The target is the bacterial ribonuclease VapC.

Target sequence: MILVDTSVLINFFRGRETAGTRYLEALISEEKPFCINEFIYQELLQGSKNEKEFSTLKSYLGEIPLYSLKLGIQSYENAAILNLKCRRKGVTIRSTVDLLIAETAIENNIPLLHDDEDFVNMARVITELKLAI

Starting binder sequence: GPAANWTPEERARNARLRKIYGINPEDVRFAIKILNWALGLLELDDDDDEGETEEEKAARKAKHKERLEKAKAELEALLAEVEAEEQ

Predicted complex (target, then binder):
């Protein structure tokens, strides 16, 4: 099981070839599972340009396995702690959502697939965060 | 064991069954569905990337469509094989 970040899914649907999209294409070709979380779901839907695209994407995303934060308010506290750890080491994470995606991967003990250098920088500090690439 | 006396045809059938052993057809159907969704979204994509010409956009979409259709055809063939063996 692999958590697939918004950046990879956007690049895949648009036909941009990245290390992330090549990995995702291999998962699909090998019939291997992958998942998203609620924040990835929201980010993808927010990118819709019109109602038709929104409705189409919503129907597709509703069939992808959903892996969630598991600890209630503690999950959000944990995400804030990830940010504090990063800042202490001079790593700036510009997106609150990236911290919540990272926390989802950590809590579920699954790797994160991404096309975003912020996750590479985060993983150098946060050893619990495993990256698929 | 008893398999030592198999004909070439029986060995070929057994090797094919081992290749597809453990493949869940629902996982194959899900992969095909993802590819169909990507094809559908690609058809709806009217926007170009920044600085992309109409020719570059058409080439990107055509290349991606070809890759998706090839992957889908391979999975459809696999699904047919898996379902034929599950009777």
């Amino acid at each position: 099981m692999i958590l697939v970040d918004t950046s990879v899914l956007i690049n895949f649907f648009r036909g941009r070839e990245t290390a992330g999209t090549r990995y995702l294409e291999a998962l699909i070709s090998e019939e291997k599972p992958f998942c998203i979380n609620e924040f990835i779901y929201q980010e993808l839907l927010q990118g819709s340009k019109n109602e038709k695209e929104f409705s189409t994407l919503k129907s597709y995303l509703g069939e992808i396995p959903l892996y969630s934060l598991k600890l209630g308010i503690q999950s959000y506290e944990n995400a804030a702690i990830l940010n504090l750890k990063c800042r202490r080491k001079g790593v700036t994470i510009r997106s609150t959502v990236d911290l919540l995606i990272a926390e989802t991967a950590i809590e579920n003990n699954i790797p994160l697939l991404h096309d975003d250098e912020d996750f590479v920088n985060m993983a150098r500090v946060i050893t619990e965060l495993k990256l698929a690439i | 064991g008893p398999a030592a006396n198999w004909t070439p045809e029986e060995r070929a059938r057994n090797a094919r069954l081992r290749k597809i052993y453990g493949i869940n057809p629902e996982d194959v159907r899900f992969a095909i569905k993802i590819l169909n969704w990507a094809l559908g979204l690609l058809e709806l994509d009217d926007d170009d990337d920044e600085g992309e010409t109409e020719e570059e956009k058409a080439a990107r979409k055509a290349k991606h469509k070809e890759r998706l259709e090839k992957a889908k055809a391979e999975l459809e063939a696999l699904l047919a094989e898996v379902e034929a063996e599950e009777q």

All structures and binding outcomes here are computed predictions, and none has been measured in an experiment.

## Trial 1: A38I

Q: What does A38I, in the binder's helix 2, do?

A: It is expected to reduce affinity sharply, and the starting sequence remains the working design. A38 rests against the target's F12 and F13, whereas the isoleucine variant cannot be placed on the target with confidence. The space beside these aromatic rings probably fits a methyl group but not a larger, branched side chain.

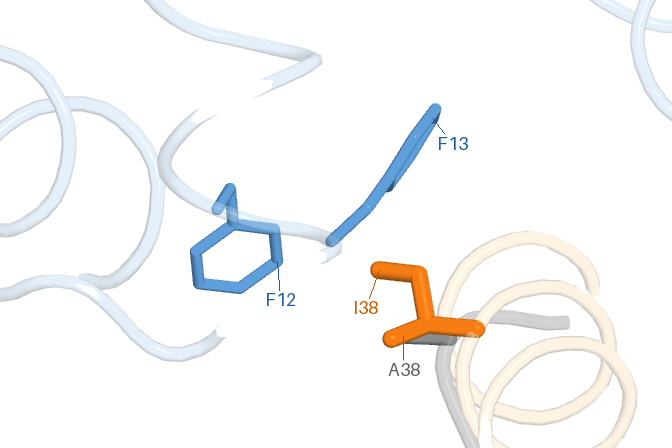
A38I beside target F12 and F13, with the old side chain in gray, the new one in orange and target residues in blue. These views use one predicted model apiece and draw its polar contacts as dashes; some don't hold up in repeat predictions, and the text doesn't count them.

## Trial 2: A71M

Q: How does the design fare with A71M in helix 3?

A: It ranks higher and becomes the working design. A71 only grazes the target's S29, while methionine reaches target E25 and I28. Its long, flexible side chain likely fills spare room, covering the nonpolar isoleucine and the carbon stem of the glutamate.

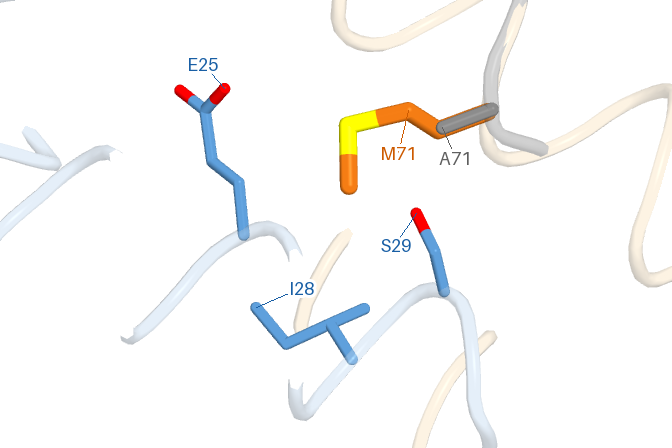
A71M with target E25, I28 and S29.

## Trial 3: F30D and L42K

Q: What follows from placing F30D and L42K in helix 2?

A: The pair is predicted to be strongly deleterious and is dropped. F30 lies against the target's F34, I64 and P65, but aspartate keeps no stable contact. Position 42 trades a faint touch on target F13 for one on E53. Elsewhere, binder K63 and R67 lose their salt bridges to target E17. Giving up the phenylalanine's hydrophobic packing is a plausible cause, although neither mutation is tested alone.

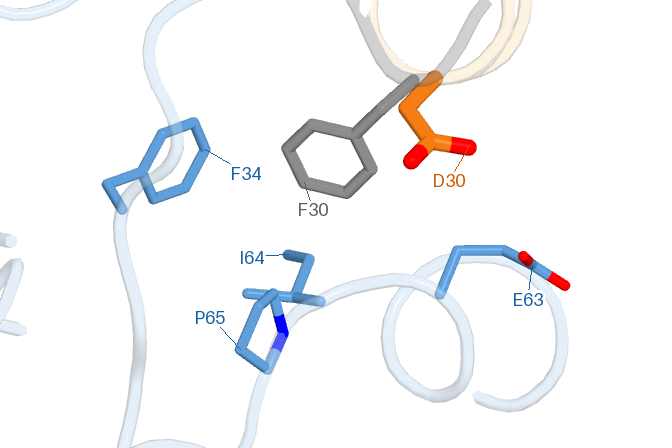
F30D with target F34, E63, I64 and P65.

## Trial 4: D47W and R67N

Q: What happens with D47W in a loop and R67N in helix 3?

A: The ranking is about the same, so the working design stays. Tryptophan gives up D47's salt bridges to target R14 and K49, but still lies against R14 and adds packing and a hydrogen bond with target E53. Asparagine replaces R67's salt bridges to target E17 and E25 with a hydrogen bond to E25. The new contacts may offset the lost charge pairs, or those pairs may contribute little.

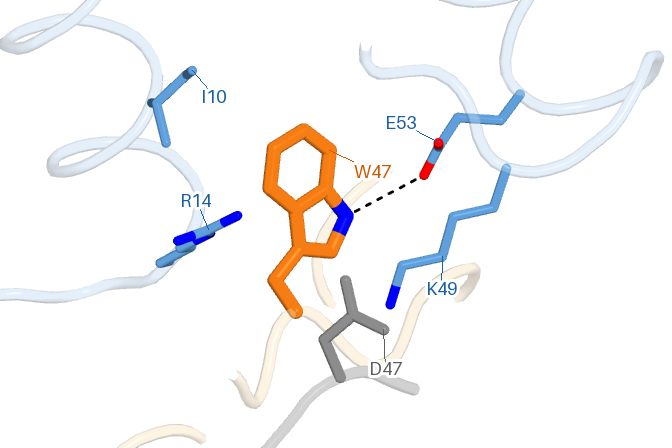
D47W with target I10, R14, K49 and E53.

## Trial 5: A31E and L68E

Q: How do A31E in helix 2 and L68E in helix 3 affect the design?

A: It ranks far lower, and both are discarded. Binder A31 sits against target I28, and L68 against target F12. With the glutamates, no reliable binding arrangement emerges. Burying a charge against a nonpolar side chain is costly, which could explain the result at either position.

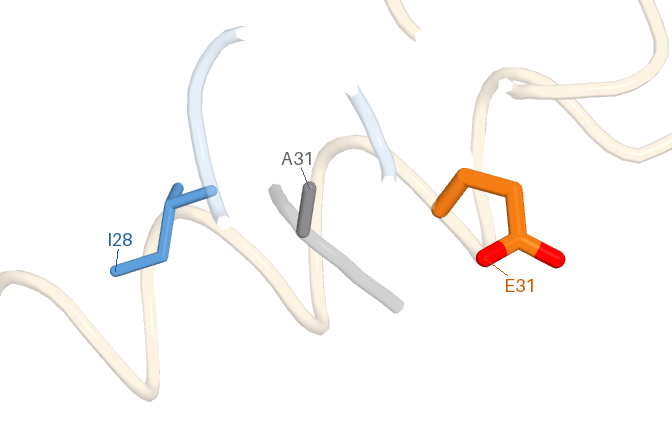
A31E near target I28, with the variant overlaid on the earlier design's pose.

## Trial 6: D27H and R67K

Q: What is the effect of D27H in helix 2 together with R67K in helix 3?

A: They are predicted to be neutral and are not kept. Histidine makes fuller contact with the target's E31 than aspartate does, with no evident gain for the pair. Lysine preserves the salt bridges to target E17 and E25, as suits an exchange between long, positively charged side chains.

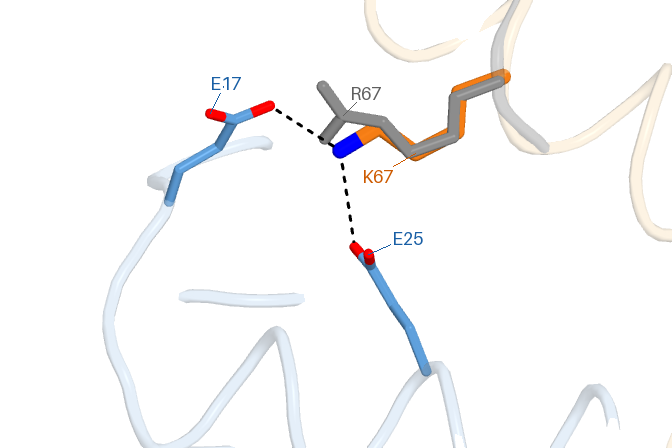
R67K with target E17 and E25.

## Trial 7: R60T and R67N

Q: Where does the design rank with R60T and R67N, both in helix 3?

A: It ranks lower than the working design, which stands. R60 hydrogen-bonds to the backbone of target R14 and lies against G15, while the shorter threonine only brushes R14. The binder's loop also loses salt bridges, from D47 to target R14 and from D49 to target R16. N67 again hydrogen-bonds to target E25. Since R67N is part of a neutral pair in trial 4, R60T is the likelier cause.

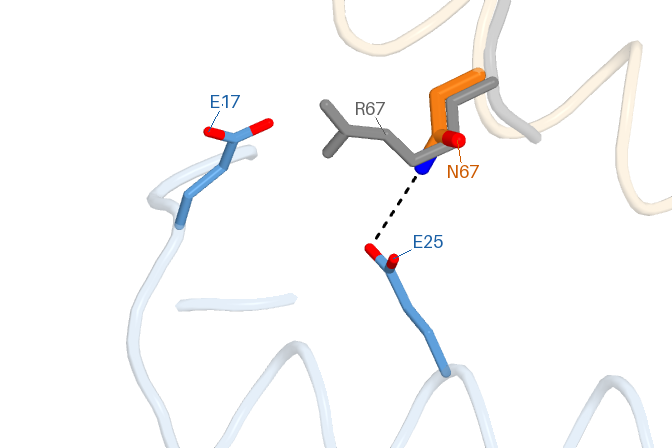
R67N with target E17 and E25.

## Trial 8: L35M and K63S

Q: What comes of L35M in helix 2 with K63S in helix 3?

A: The combination is expected to reduce affinity and is set aside. Methionine keeps leucine's contact with target I28 and also reaches F12. Serine, short and uncharged, loses K63's salt bridge to target E17, and binder R60 slips off target G15. The lost charge pair may matter, or methionine may fit less well despite its reach; this trial cannot separate them.

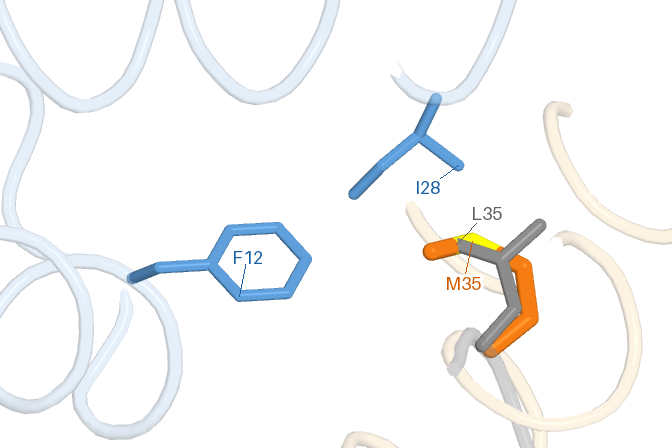
L35M with target F12 and I28.

## Trial 9: L44D

Q: How does the design respond to L44D at the end of helix 2?

A: Predicted affinity is essentially unchanged, and leucine stays. In the working design, L44 only skims the target's K52 and T56, and aspartate makes no lasting contact, even with that lysine nearby. The position appears to lie at the rim of the interface, where a charge can remain in water.

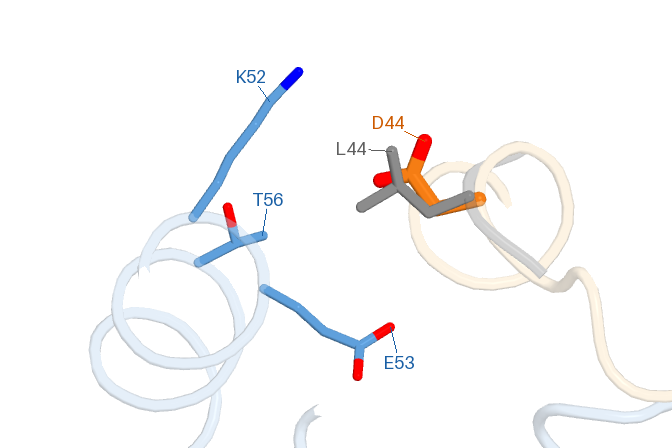
L44D with target K52, E53 and T56.

## Trial 10: A31F

Q: What does A31F do in helix 2?

A: It is predicted to be highly deleterious, so alanine is retained. Phenylalanine extends this position's contacts from target I28 to target E31, K32 and F34, but binder I34 loses its hold on I28. The ring probably wedges the helix out of its close fit. Together with trial 5, this suggests that position 31 needs a small side chain.

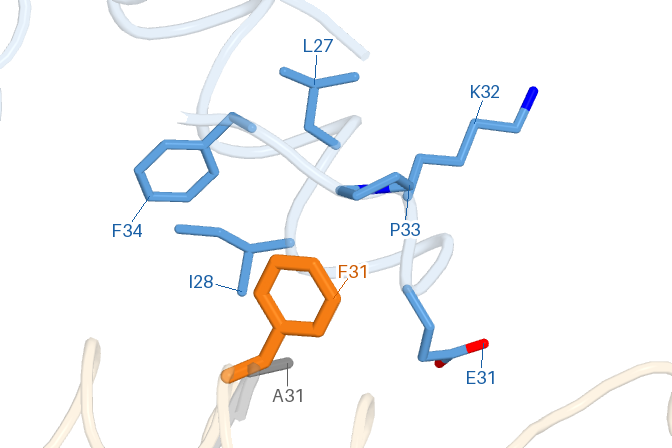
A31F with target L27, I28, E31, K32, P33 and F34.

## Trial 11: N36M and R60L

Q: What happens when N36M in helix 2 accompanies R60L in helix 3?

A: The variant ranks lower and is not carried forward. Neither residue at position 36 engages the target consistently. Leucine cannot supply R60's hydrogen bond to the target R14 backbone, and as in trial 7, the loop's salt bridges to target R14 and R16 disappear. Binder R67 also loses its bridge to target E17. The recurring pattern suggests that R60 helps position the loop, though it is never mutated alone.

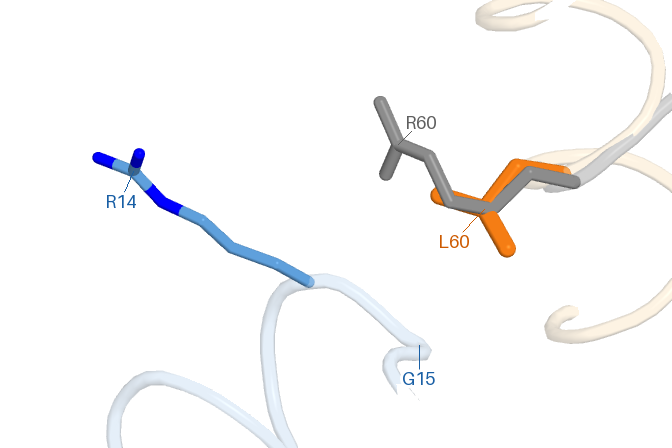
R60L with target R14 and G15.

## Trial 12: I23V

Q: What is the result of I23V, in the loop before helix 2?

A: The mutation is predicted to be neutral, leaving the working design as it is. Both side chains make only glancing contact with target E31, so removing a carbon probably matters little. Binder W37 gains contact with target E63 and R60 loses contact with target G15, with no clear net effect.

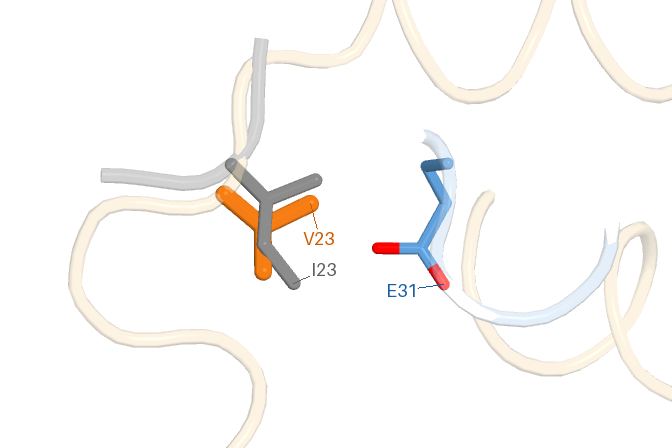
I23V with target E31.

## Trial 13: L44A and R67V

Q: How do L44A in helix 2 and R67V in helix 3 fare together?

A: The ranking hardly moves, and neither is adopted. Alanine loses L44's light touch on target K52 and T56. Valine gives up the salt bridges to target E17 and E25, merely grazing the latter. In line with trial 4, these bridges seem dispensable, perhaps because water competes for the charges.

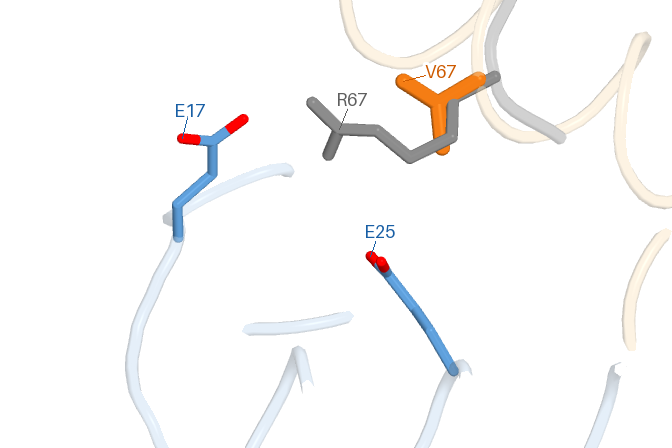
R67V with target E17 and E25.

## Trial 14: I23Y

Q: What does I23Y do in the loop before helix 2?

A: It is expected to reduce affinity, and isoleucine stays. The larger, aromatic tyrosine has the same marginal contact with target E31, while binder L44 settles against target T56. These contacts do not explain the drop.

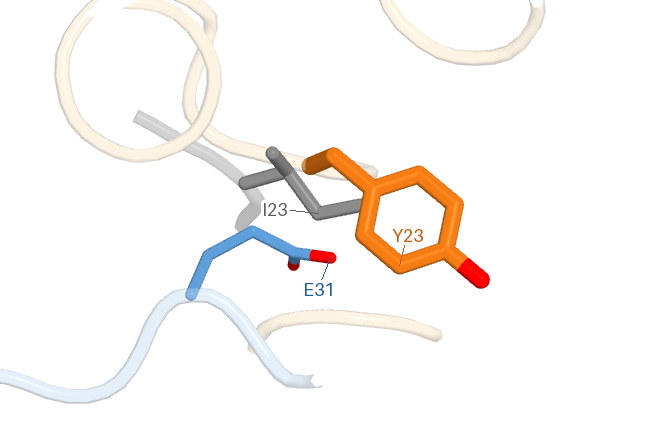
I23Y with target E31.

## Trial 15: W37M and G40D

Q: What follows from W37M and G40D, about a turn apart in helix 2?

A: They are expected to enhance affinity, and both join A71M in the working design. W37 contacts target F13, L57, Y60, L61 and I64, of which methionine keeps F13 and Y60. Where glycine has no stable contact, D40 lies against Y60 and hydrogen-bonds to it. Binder N36, L41 and R67 also gain packing against target Y60, L57 and E25, respectively. A slimmer residue at 37 may let the helix settle while aspartate secures the tyrosine, but neither mutation can be credited alone.

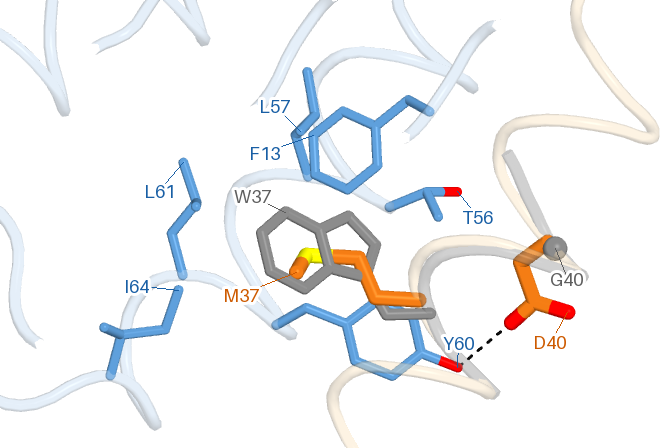
W37M and G40D with target F13, T56, L57, Y60, L61 and I64.

## Trial 16: D27N and K33R

Q: Where does the design rank with D27N and K33R in helix 2?

A: It is roughly level with the working design, so neither is kept. Asparagine rests against target E31 as aspartate does. Arginine exchanges K33's salt bridge to target E63 for packing against Y60 and E63, apparently an even trade.

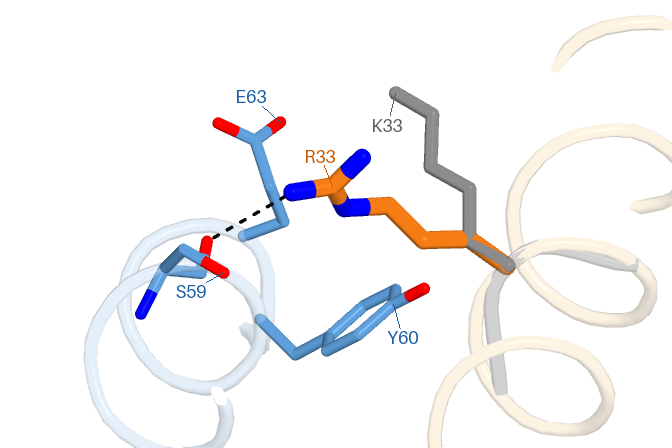
K33R with target S59, Y60 and E63.

## The final design

The best design carries A71M, W37M and G40D. It ranks far higher than the start, and its interface is predicted with confidence.

Final binder sequence: GPAANWTPEERARNARLRKIYGINPEDVRFAIKILNMALDLLELDDDDDEGETEEEKAARKAKHKERLEKMKAELEALLAEVEAEEQ

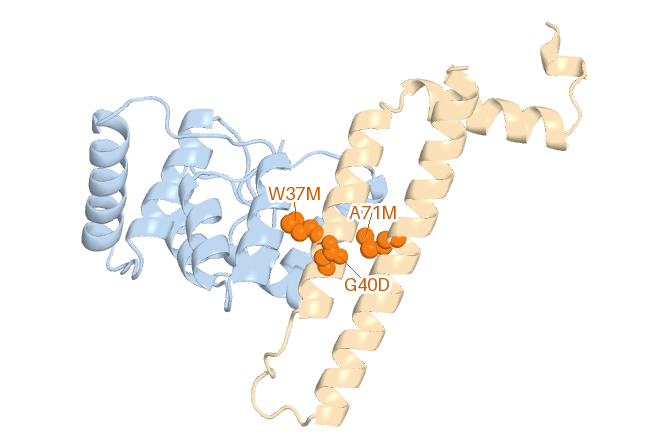
The final complex, with the target in pale blue, the binder in pale orange and the side chains changed by W37M, G40D and A71M as orange spheres.

## What VapC wants from a binder

The predictions favor a closely fitted hydrophobic face on helix 2. Binder F30 and I34 cover the target's F34 and I64, L35 meets target I28, and M37 and L41 meet target F13. Positions 31 and 38 do best as alanine among the residues tried. Around target Y60, the favored combination is a flexible methionine at 37 with a hydrogen-bonding aspartate at 40. On helix 3, L68 covers target F12, and a long nonpolar side chain at 71 reaches target E25 and I28.

Among polar contacts, the predictions favor keeping arginine at 60, which bonds to the target R14 backbone, and more tentatively lysine at 63, opposite target E17. Binder positions 27, 33, 44, 47 and 67 appear more tolerant. The changes to avoid are added bulk at 31 or 38, tyrosine at 23 and, judging from paired mutations, negative charge at the nonpolar contacts made by 30, 31 and 68.